# Antibody Fv substitutions against a GYD domain-containing protein

The target is a bacterial GYD domain-containing protein.

Target sequence (residues cited without a prefix): MPAFITLVNFTDQGARSIKDSPERFEAYKALAEGLGVTVKSVHWTQGPYDLVLITEGPEEGAMLSALKMAQLGNVRTQTMRGYSASEMRGFVKKLG

Starting Fv (heavy chain H: and light chain L:, each numbered sequentially): VH: QVQLVQSGAEVKKPGASVKVSCKASGYTFTDYTIHWVRQAPGQGLEWMGYINPKDGDTKYHQNFKDRVTMTRDTSISTAYMELSRLRSDDTAVYYCARALASNPEFMFFAYWGQGTTVTVSS VL: DIVMSQSPSSLSASVGDRVTITCKSSQSLYESKFNANFLAWYQQKPGKSPKLLIYWADLRRSGVPDRFSGSGSGTDFTLTISSLQPEDFATYYCQQAYDGVTFGQGTKLEIK

Computed backbone of the complex, before any changes:
Amino acid sequence: MPAFITLVNFTDQGARSIKDSPERFEAYKALAEGLGVTVKSVHWTQGPYDLVLITEGPEEGAMLSALKMAQLGNVRTQTMRGYSASEMRGFVKKLG
Amino acid sequence: QVQLVQSGAEVKKPGASVKVSCKASGYTFTDYTIHWVRQAPGQGLEWMGYINPKDGDTKYHQNFKDRVTMTRDTSISTAYMELSRLRSDDTAVYYCARALASNPEFMFFAYWGQGTTVTVSS
Amino acid sequence: DIVMSQSPSSLSASVGDRVTITCKSSQSLYESKFNANFLAWYQQKPGKSPKLLIYWADLRRSGVPDRFSGSGSGTDFTLTISSLQPEDFATYYCQQAYDGVTFGQGTKLEIK
């Protein structure tokens, strides 16, 4: 199951409506679940990012859920495709 | 593989009560609401209410509020719907359904039991 | 209760046809806080439980064929089957989740 780590910053709009952030996350989670994407964890963070998500699911579902959230204009994201230790051991075995 | 398995068909007389069970598997039972929806023969779908298995909180549609009780037993991952003072027009297939989302406000029904036929006749 | 009205009540079509079913609610299902409409579409075959096809008005659930699509906003919604297959003959229901839950009366889709 593909995993994704998403680093999130609020836009000015998202920050001004910060009280809505937990409910906006719940709407995103519901949307993602219907597309086969599981939210493994979410944390609002201090520092260079405002929120971190870890998700698992099909790449198409991850992309569609991200695009639907982008249309709202409350966040900007940077997303990394993650690999488990087990997946990484599999890649290492293929190294010559 | 989320699965909801309901108890078997029931035949009741007017004035009796019926209790239908819904056993859940394949997910964390307490994370999602269980809804009950019925369908009379040849008719559409009618939402009756839900229970949140986490704390036992319930919400009933006004049409059933005085006659329905929804409960759960988290030790066996099972929800129950009991309808009292049965009438002939309560004859229907009764479904349990699990919400798609963990937030109770988002009431879309992703997984359904097989249905339980309840017949009320004299 | 929010009343959900479907049109048509029944319809006959041939394999390969494009089919549209409409659903109208007695009040808006749009919630600006989420930029989303609280509407779903279900398919039900005789003797079987309903199956969720579309949620949030336009999102196709994982595993639902691409030929199914949902559209609309506010009070007016449409389910489209772009190329009807033999397994699509069923009854279709819309459902609101804005205030409690109510279903449309159903649209029966039959083979011509």

Every structure here is a computational prediction, and every outcome is calculated from the modelled interface rather than measured.

## H:F106L

H:F106L, in CDR-H3, is a predicted loss against the starting Fv, which serves as the reference. H:Phe106 rests on Glu26, Ala27 and Ala30 of a target helix, whereas the leucine candidate cannot be placed reliably. The small alanines probably leave a flat patch that suits a ring better than a branched chain.

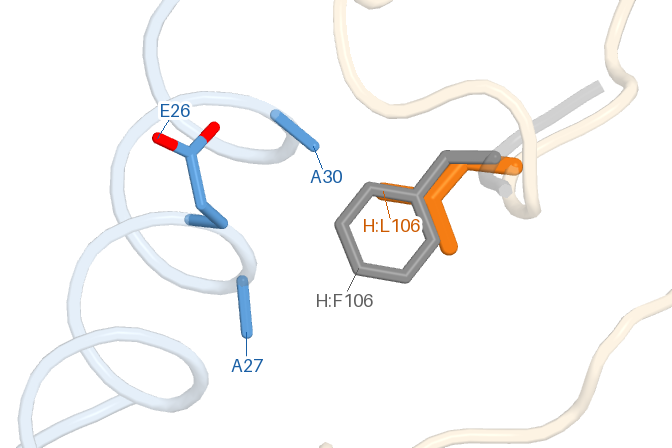
H:F106L beside target Glu26, Ala27 and Ala30, with the old side chain gray, the new one orange and target residues blue. Each close-up shows one of several predicted models, with close polar atoms joined by dashes; the description keeps to bonds found in a majority of the models.

## L:R61W

Predicted affinity decreases sharply with L:R61W in CDR-L2. L:Arg61 only grazes Gly34, yet tryptophan leaves the Fv without a dependable binding mode. So small a contact does not explain the result; lost charge or added bulk may matter.

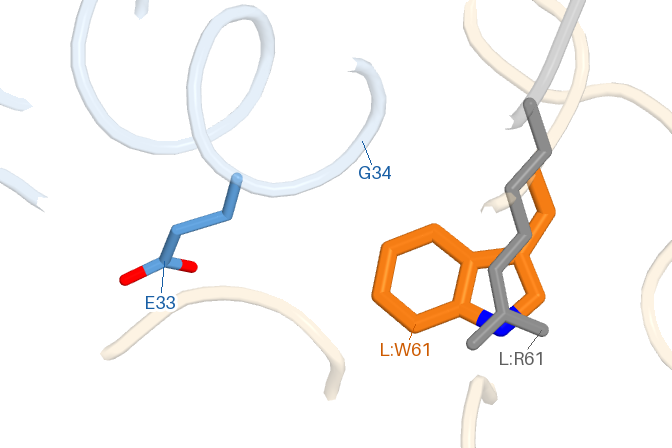
L:R61W with target Glu33 and Gly34.

## H:F106Y

The CDR-H3 substitution H:F106Y scores about level with the reference and is not kept. Tyrosine covers Glu26, Ala27 and Ala30 as phenylalanine does, although L:Lys33 stops packing against Glu23. Together with the leucine result, this suggests that the aromatic ring matters and the hydroxyl adds little.

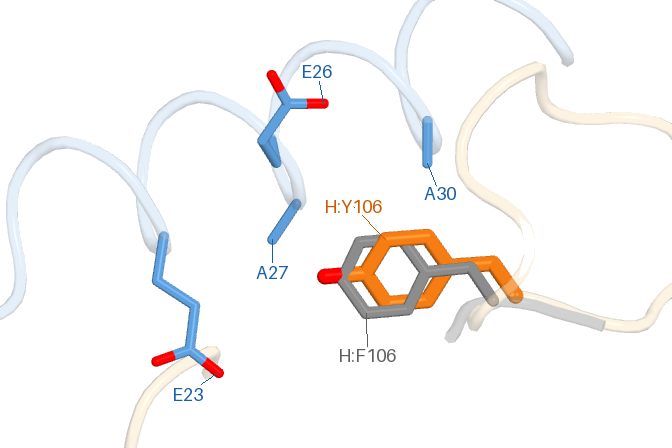
H:F106Y with target Glu23, Glu26, Ala27 and Ala30.

## L:N35S/Y55N

L:N35S/Y55N is computed to be strongly unfavorable. In the reference, L:Asn35 of CDR-L1 lies against Leu72, while framework residue L:Tyr55 covers Leu31 and Gly34 and hydrogen-bonds to the backbone of Leu31, Gly34 and Leu35. The candidate has no trustworthy bound model. Loss of the ring's nonpolar surface is a plausible cause, but the two substitutions are not separated.

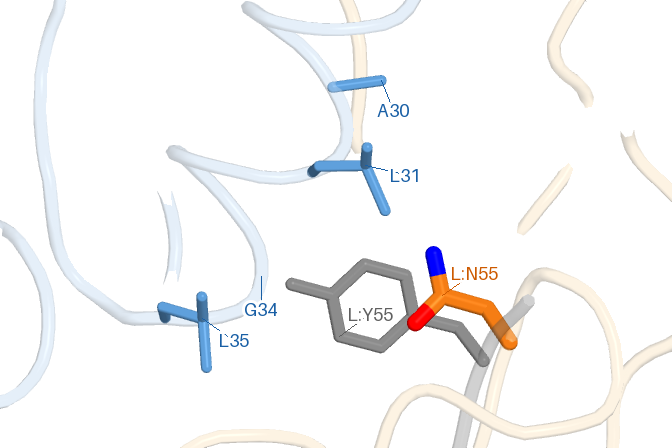
L:Y55N with target Ala30, Leu31, Gly34 and Leu35.

## L:N35Y/Y55L

At the same positions, L:N35Y/Y55L leaves predicted affinity essentially unchanged, and the reference stands. L:Tyr35 keeps the Leu72 contact, while L:Leu55 retains none of the old tyrosine's contacts. Elsewhere, H:Leu100 gains packing against Glu33 and L:Leu59 against Leu35, which may compensate. The backbone hydrogen bonds from L:Tyr55 appear dispensable in this setting.

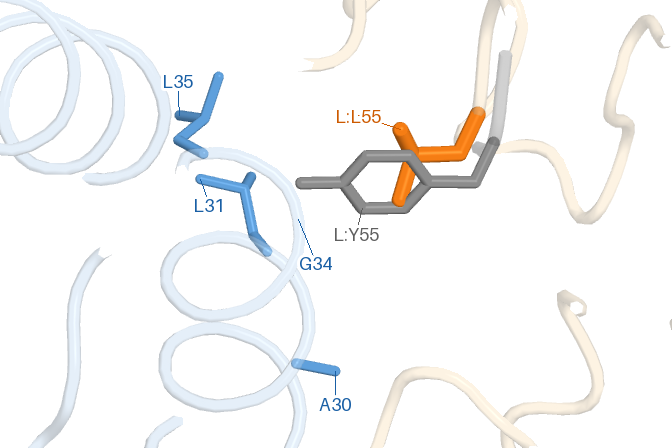
L:Y55L with target Ala30, Leu31, Gly34 and Leu35.

## L:R61N

L:R61N in CDR-L2 brings a large predicted loss. Arginine's glancing contact with Gly34 gives way to an uncertain placement of the Fv. Since a small polar residue fares poorly too, bulk alone is an unlikely explanation for this position's sensitivity.

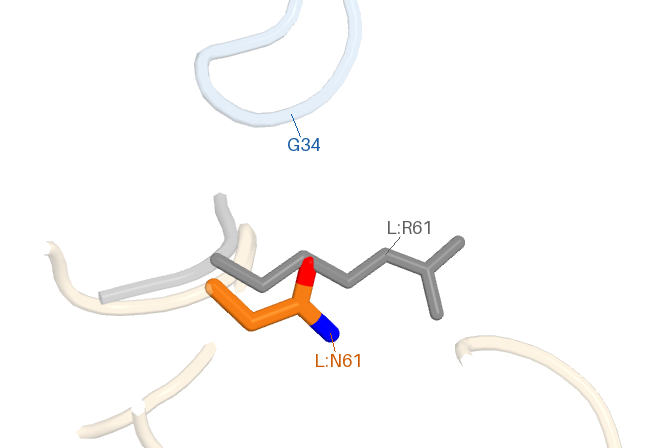
L:R61N with target Gly34.

## L:R61K

L:R61K is computed to be roughly neutral and is not carried forward. Lysine settles against Gly34, which arginine only brushes. Of the three replacements, it alone preserves a long, flexible, positive side chain, which may suit the neighborhood of a glutamate-rich helix even though no salt bridge appears.

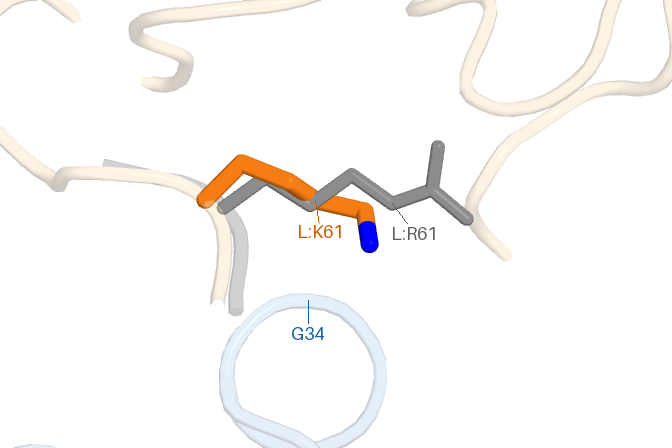
L:R61K with target Gly34.

## L:N35G/A36M

The CDR-L1 pair L:N35G/A36M is predicted to boost binding and becomes the reference. L:Ala36 has no lasting target contact, but the longer, flexible L:Met36 reaches Ala27 and Lys68. Meanwhile L:Gly35 gives up most of the Leu72 contact, and L:Lys33 loses its salt bridge to Glu23. The new packing plausibly outweighs those losses, although methionine is not tested alone.

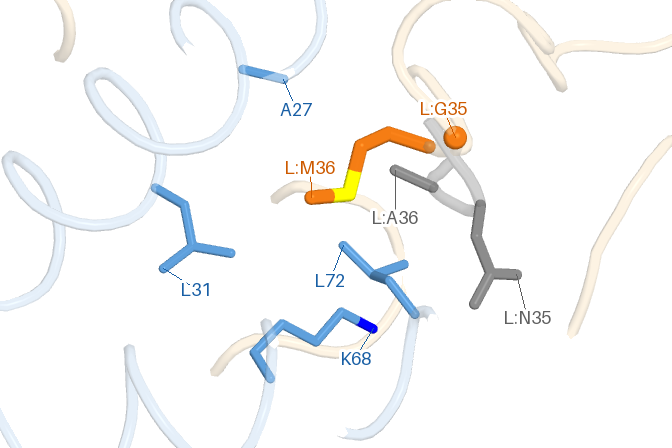
L:N35G/A36M with target Ala27, Leu31, Lys68 and Leu72.

## L:F34R/G35I

L:F34R/G35I, also in CDR-L1, is inferior by the score. L:Arg34 lies against Glu23 and Ala27 as phenylalanine does, with no salt bridge, and L:Ile35 packs against Arg24 and Leu72, where glycine offers little. These contacts do not account for the decline, but they show that touching more of the target need not help.

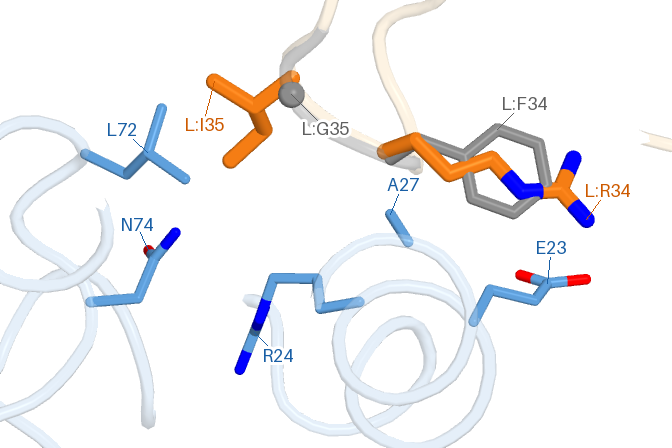
L:F34R/G35I with target Glu23, Arg24, Ala27, Leu72 and Asn74.

## H:E105H/L:Y55Q

Predicted affinity decreases with H:E105H/L:Y55Q. Histidine in CDR-H3 removes a negative charge close to Glu23. L:Gln55 hydrogen-bonds to the backbone of Ala30 instead of Leu31 and lacks tyrosine's packing against Leu31 and Gly34.

The surroundings rearrange too. H:Tyr111 gains a hydrogen bond to Glu33 and L:Lys33 regains its salt bridge, but H:Leu100 moves from Gly34 to Ala30, H:Ala101 leaves Ala30, and H:Ser102 loses its backbone bond to Glu33. Lost packing may outweigh the improved charge pairing.

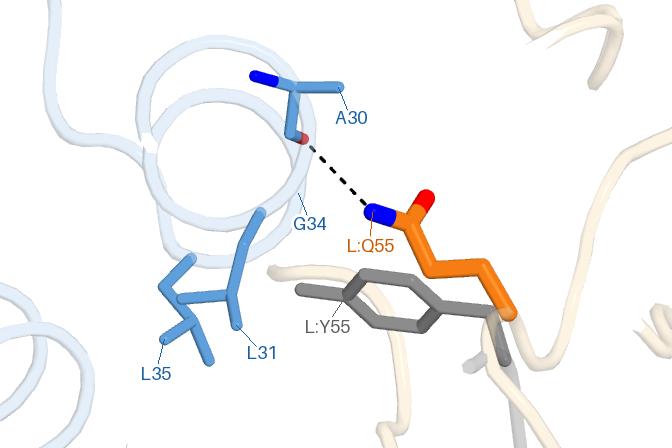
L:Y55Q with target Ala30, Leu31, Gly34 and Leu35.

## H:S102Y/F106N

The CDR-H3 pair H:S102Y/F106N is predicted to diminish binding greatly. In the reference, H:Ser102 hydrogen-bonds to Glu33 through both backbone and side chain, and H:Phe106 covers Glu26, Ala27 and Ala30. With both replaced, no convincing complex emerges. This fits a need for a ring at H:106, though bulk at H:102 could also contribute.

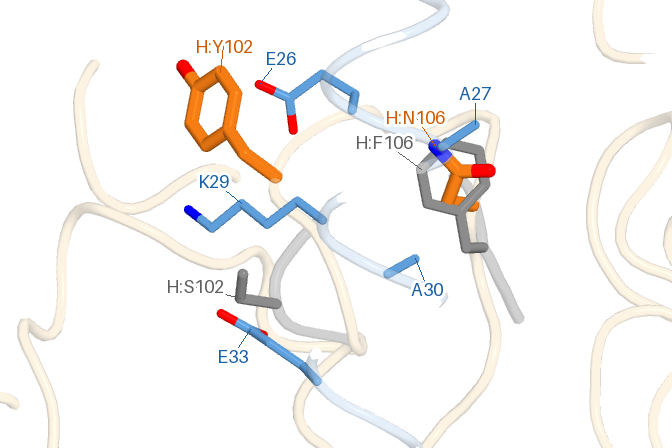
H:S102Y/F106N with target Glu26, Ala27, Lys29, Ala30 and Glu33.

## L:G35E/Y55W

L:G35E/Y55W gives a predicted gain and is adopted as the reference. Where glycine skims Leu72, L:Glu35 packs against it and hydrogen-bonds to Asn74 in a target loop. L:Trp55 forfeits the bond to the Leu31 backbone but spreads over Ala30 as well as Leu31 and Gly34, while neighboring L:Trp56 loses Leu31. The broader ring, the new polar contact or both may be responsible.

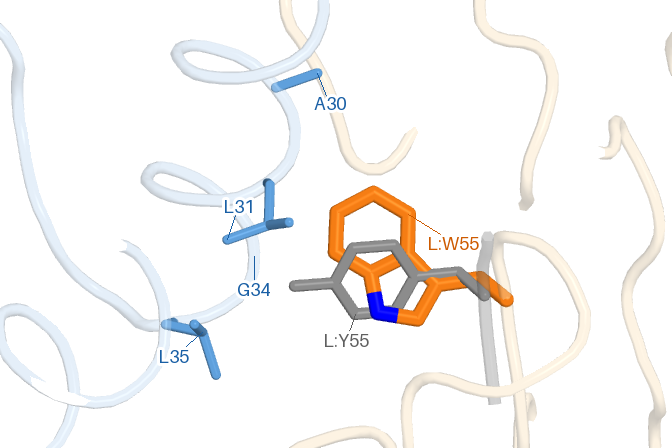
L:Y55W with target Ala30, Leu31, Gly34 and Leu35.

## L:L59T

L:L59T in CDR-L2 is superior by the score, making it the new reference. Leucine packs against Leu31, whereas the shorter threonine only brushes Leu31 and Lys68. However, L:Trp56 now lies across Ala27, Ala30 and Leu31. Trimming one side chain apparently lets a nearby ring settle onto the helix.

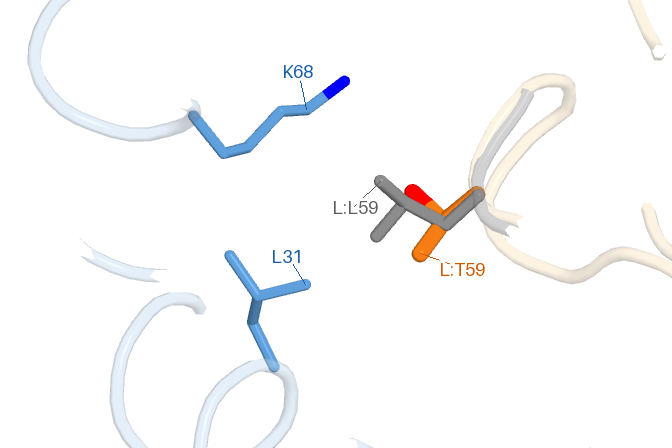
L:L59T with target Leu31 and Lys68.

## L:K33N/M36I

A large predicted loss follows L:K33N/M36I in CDR-L1. L:Asn33 trades lysine's packing against Glu23 for faint contacts with Asp20, Glu23 and Arg24, and L:Ile36 lacks methionine's hold on Ala27 and Lys68. H:Phe106 also loses Ala27, and L:Glu35 its bond to Asn74. Both replacements are shorter, so reach may matter at either position.

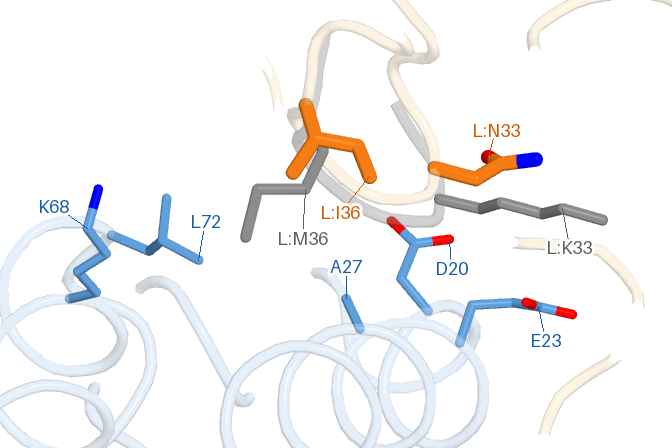
L:K33N/M36I with target Asp20, Glu23, Ala27, Lys68 and Leu72.

## H:L100V/S102R

H:L100V/S102R in CDR-H3 is computed to be highly unfavorable. H:Arg102 keeps the backbone bond to Glu33 and replaces serine's side-chain bond with packing and a salt bridge. Yet the shorter H:Val100 nearly loses Gly34, and L:Trp56 lifts off Ala27, Ala30 and Leu31. The salt bridge seems unable to repay that much lost nonpolar contact.

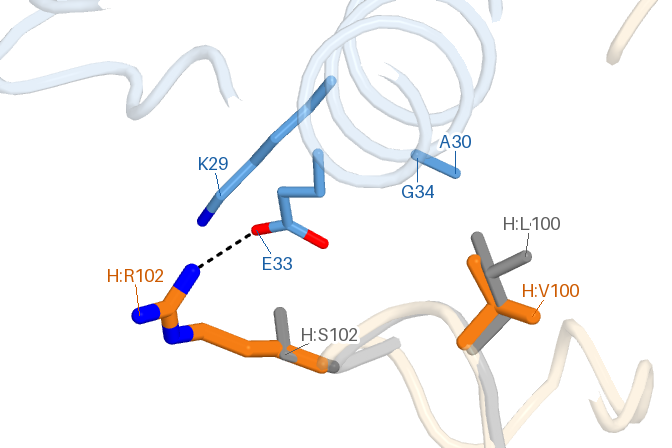
H:L100V/S102R with target Lys29, Ala30, Glu33 and Gly34.

## H:S102I/L:W55Q

With H:S102I/L:W55Q, predicted affinity decreases steeply. H:Ile102 makes neither of serine's bonds to Glu33, and L:Gln55 only skims the Ala30, Leu31 and Gly34 patch that tryptophan covers. The Fv shifts: H:Leu100 moves from Gly34 to Ala30, H:Ala101 leaves Ala30, and H:Asn103 loses its hydrogen bond to Glu26. L:Lys33 gains packing against Asp20 and a salt bridge to Glu23, apparently too little to compensate.

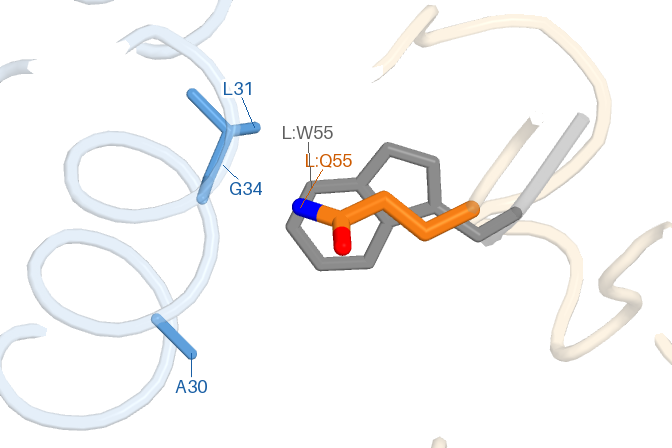
L:W55Q with target Ala30, Leu31 and Gly34.

## H:L100I/L:E31D

H:L100I/L:E31D makes no appreciable difference to the score, so the reference is retained. Isoleucine in CDR-H3 preserves leucine's contact with Gly34, and neither acid at L:31 in CDR-L1 steadily engages the target. H:Glu105 no longer sits near the like-charged Glu23, while L:Trp56 loses Ala27 and Ala30; these effects may cancel.

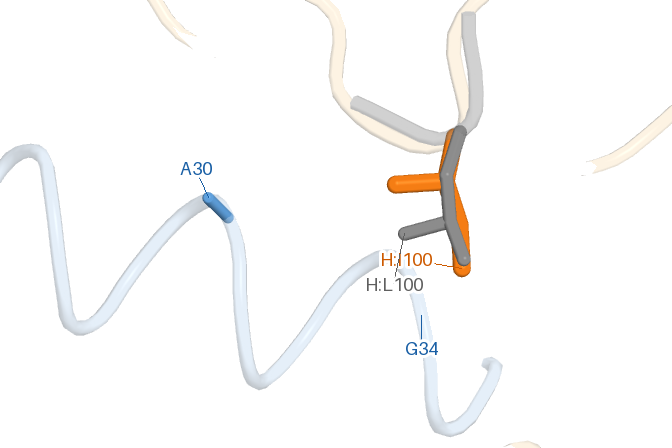
H:L100I with target Ala30 and Gly34.

## H:S102E/L:E35Q

H:S102E/L:E35Q is predicted to diminish binding and is set aside. H:Glu102 forms a salt bridge with Lys29, but replaces serine's bonds to Glu33 with a nearby like charge. L:Gln35 keeps the Asn74 hydrogen bond and adds packing against Leu72. The heavy-chain substitution therefore looks the likelier cause, though it is not isolated.

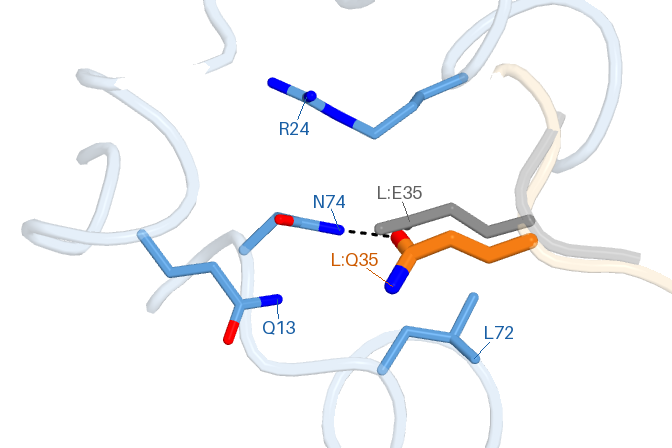
L:E35Q with target Gln13, Arg24, Leu72 and Asn74.

## Resulting design

The best design overall carries L:N35E/A36M/Y55W/L59T with an unchanged heavy chain. It is far superior to the starting Fv by the score, and its interface is predicted with confidence.

Sequence: VH: QVQLVQSGAEVKKPGASVKVSCKASGYTFTDYTIHWVRQAPGQGLEWMGYINPKDGDTKYHQNFKDRVTMTRDTSISTAYMELSRLRSDDTAVYYCARALASNPEFMFFAYWGQGTTVTVSS VL: DIVMSQSPSSLSASVGDRVTITCKSSQSLYESKFEMNFLAWYQQKPGKSPKLLIWWADTRRSGVPDRFSGSGSGTDFTLTISSLQPEDFATYYCQQAYDGVTFGQGTKLEIK

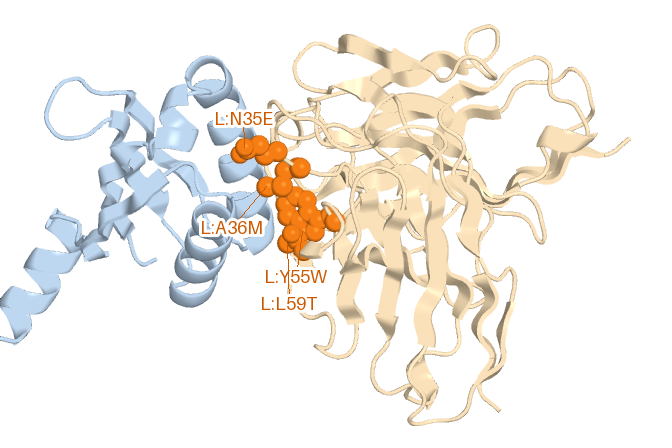
The whole complex, with the target pale blue, the Fv pale orange and the side chains of L:N35E/A36M/Y55W/L59T as orange spheres.

## What the predictions favor

The predictions favor broad aromatic cover over the helix face formed by Ala27, Ala30, Leu31 and Gly34. That means phenylalanine or tyrosine at H:106, tryptophans at L:55 and L:56, and a compact threonine at L:59, which seems to leave L:Trp56 room. Leucine or isoleucine at H:100 covers Gly34, H:Ala101 meets Ala30, and a long, unbranched methionine at L:36 spans Ala27 and Lys68.

Around that core, the favored design keeps L:Lys33 and L:Phe34 against Glu23 and makes specific polar contacts: the small H:Ser102 with Glu33, H:Asn103 with Glu26, L:Glu35 with Asn74 and L:Asp58 with Lys68. Arginine or lysine is preferred at L:61 despite little direct contact.

The predictions disfavor removing the ring at H:106 or the positive side chain at L:61. On the weaker evidence of paired substitutions, they also disfavor amides at L:55, larger residues at H:102, and shorter ones at H:100, L:33 or L:36. Above all, they discourage trading packing or hydrogen bonds along the helix for a salt bridge, as every candidate making that trade shows a predicted loss.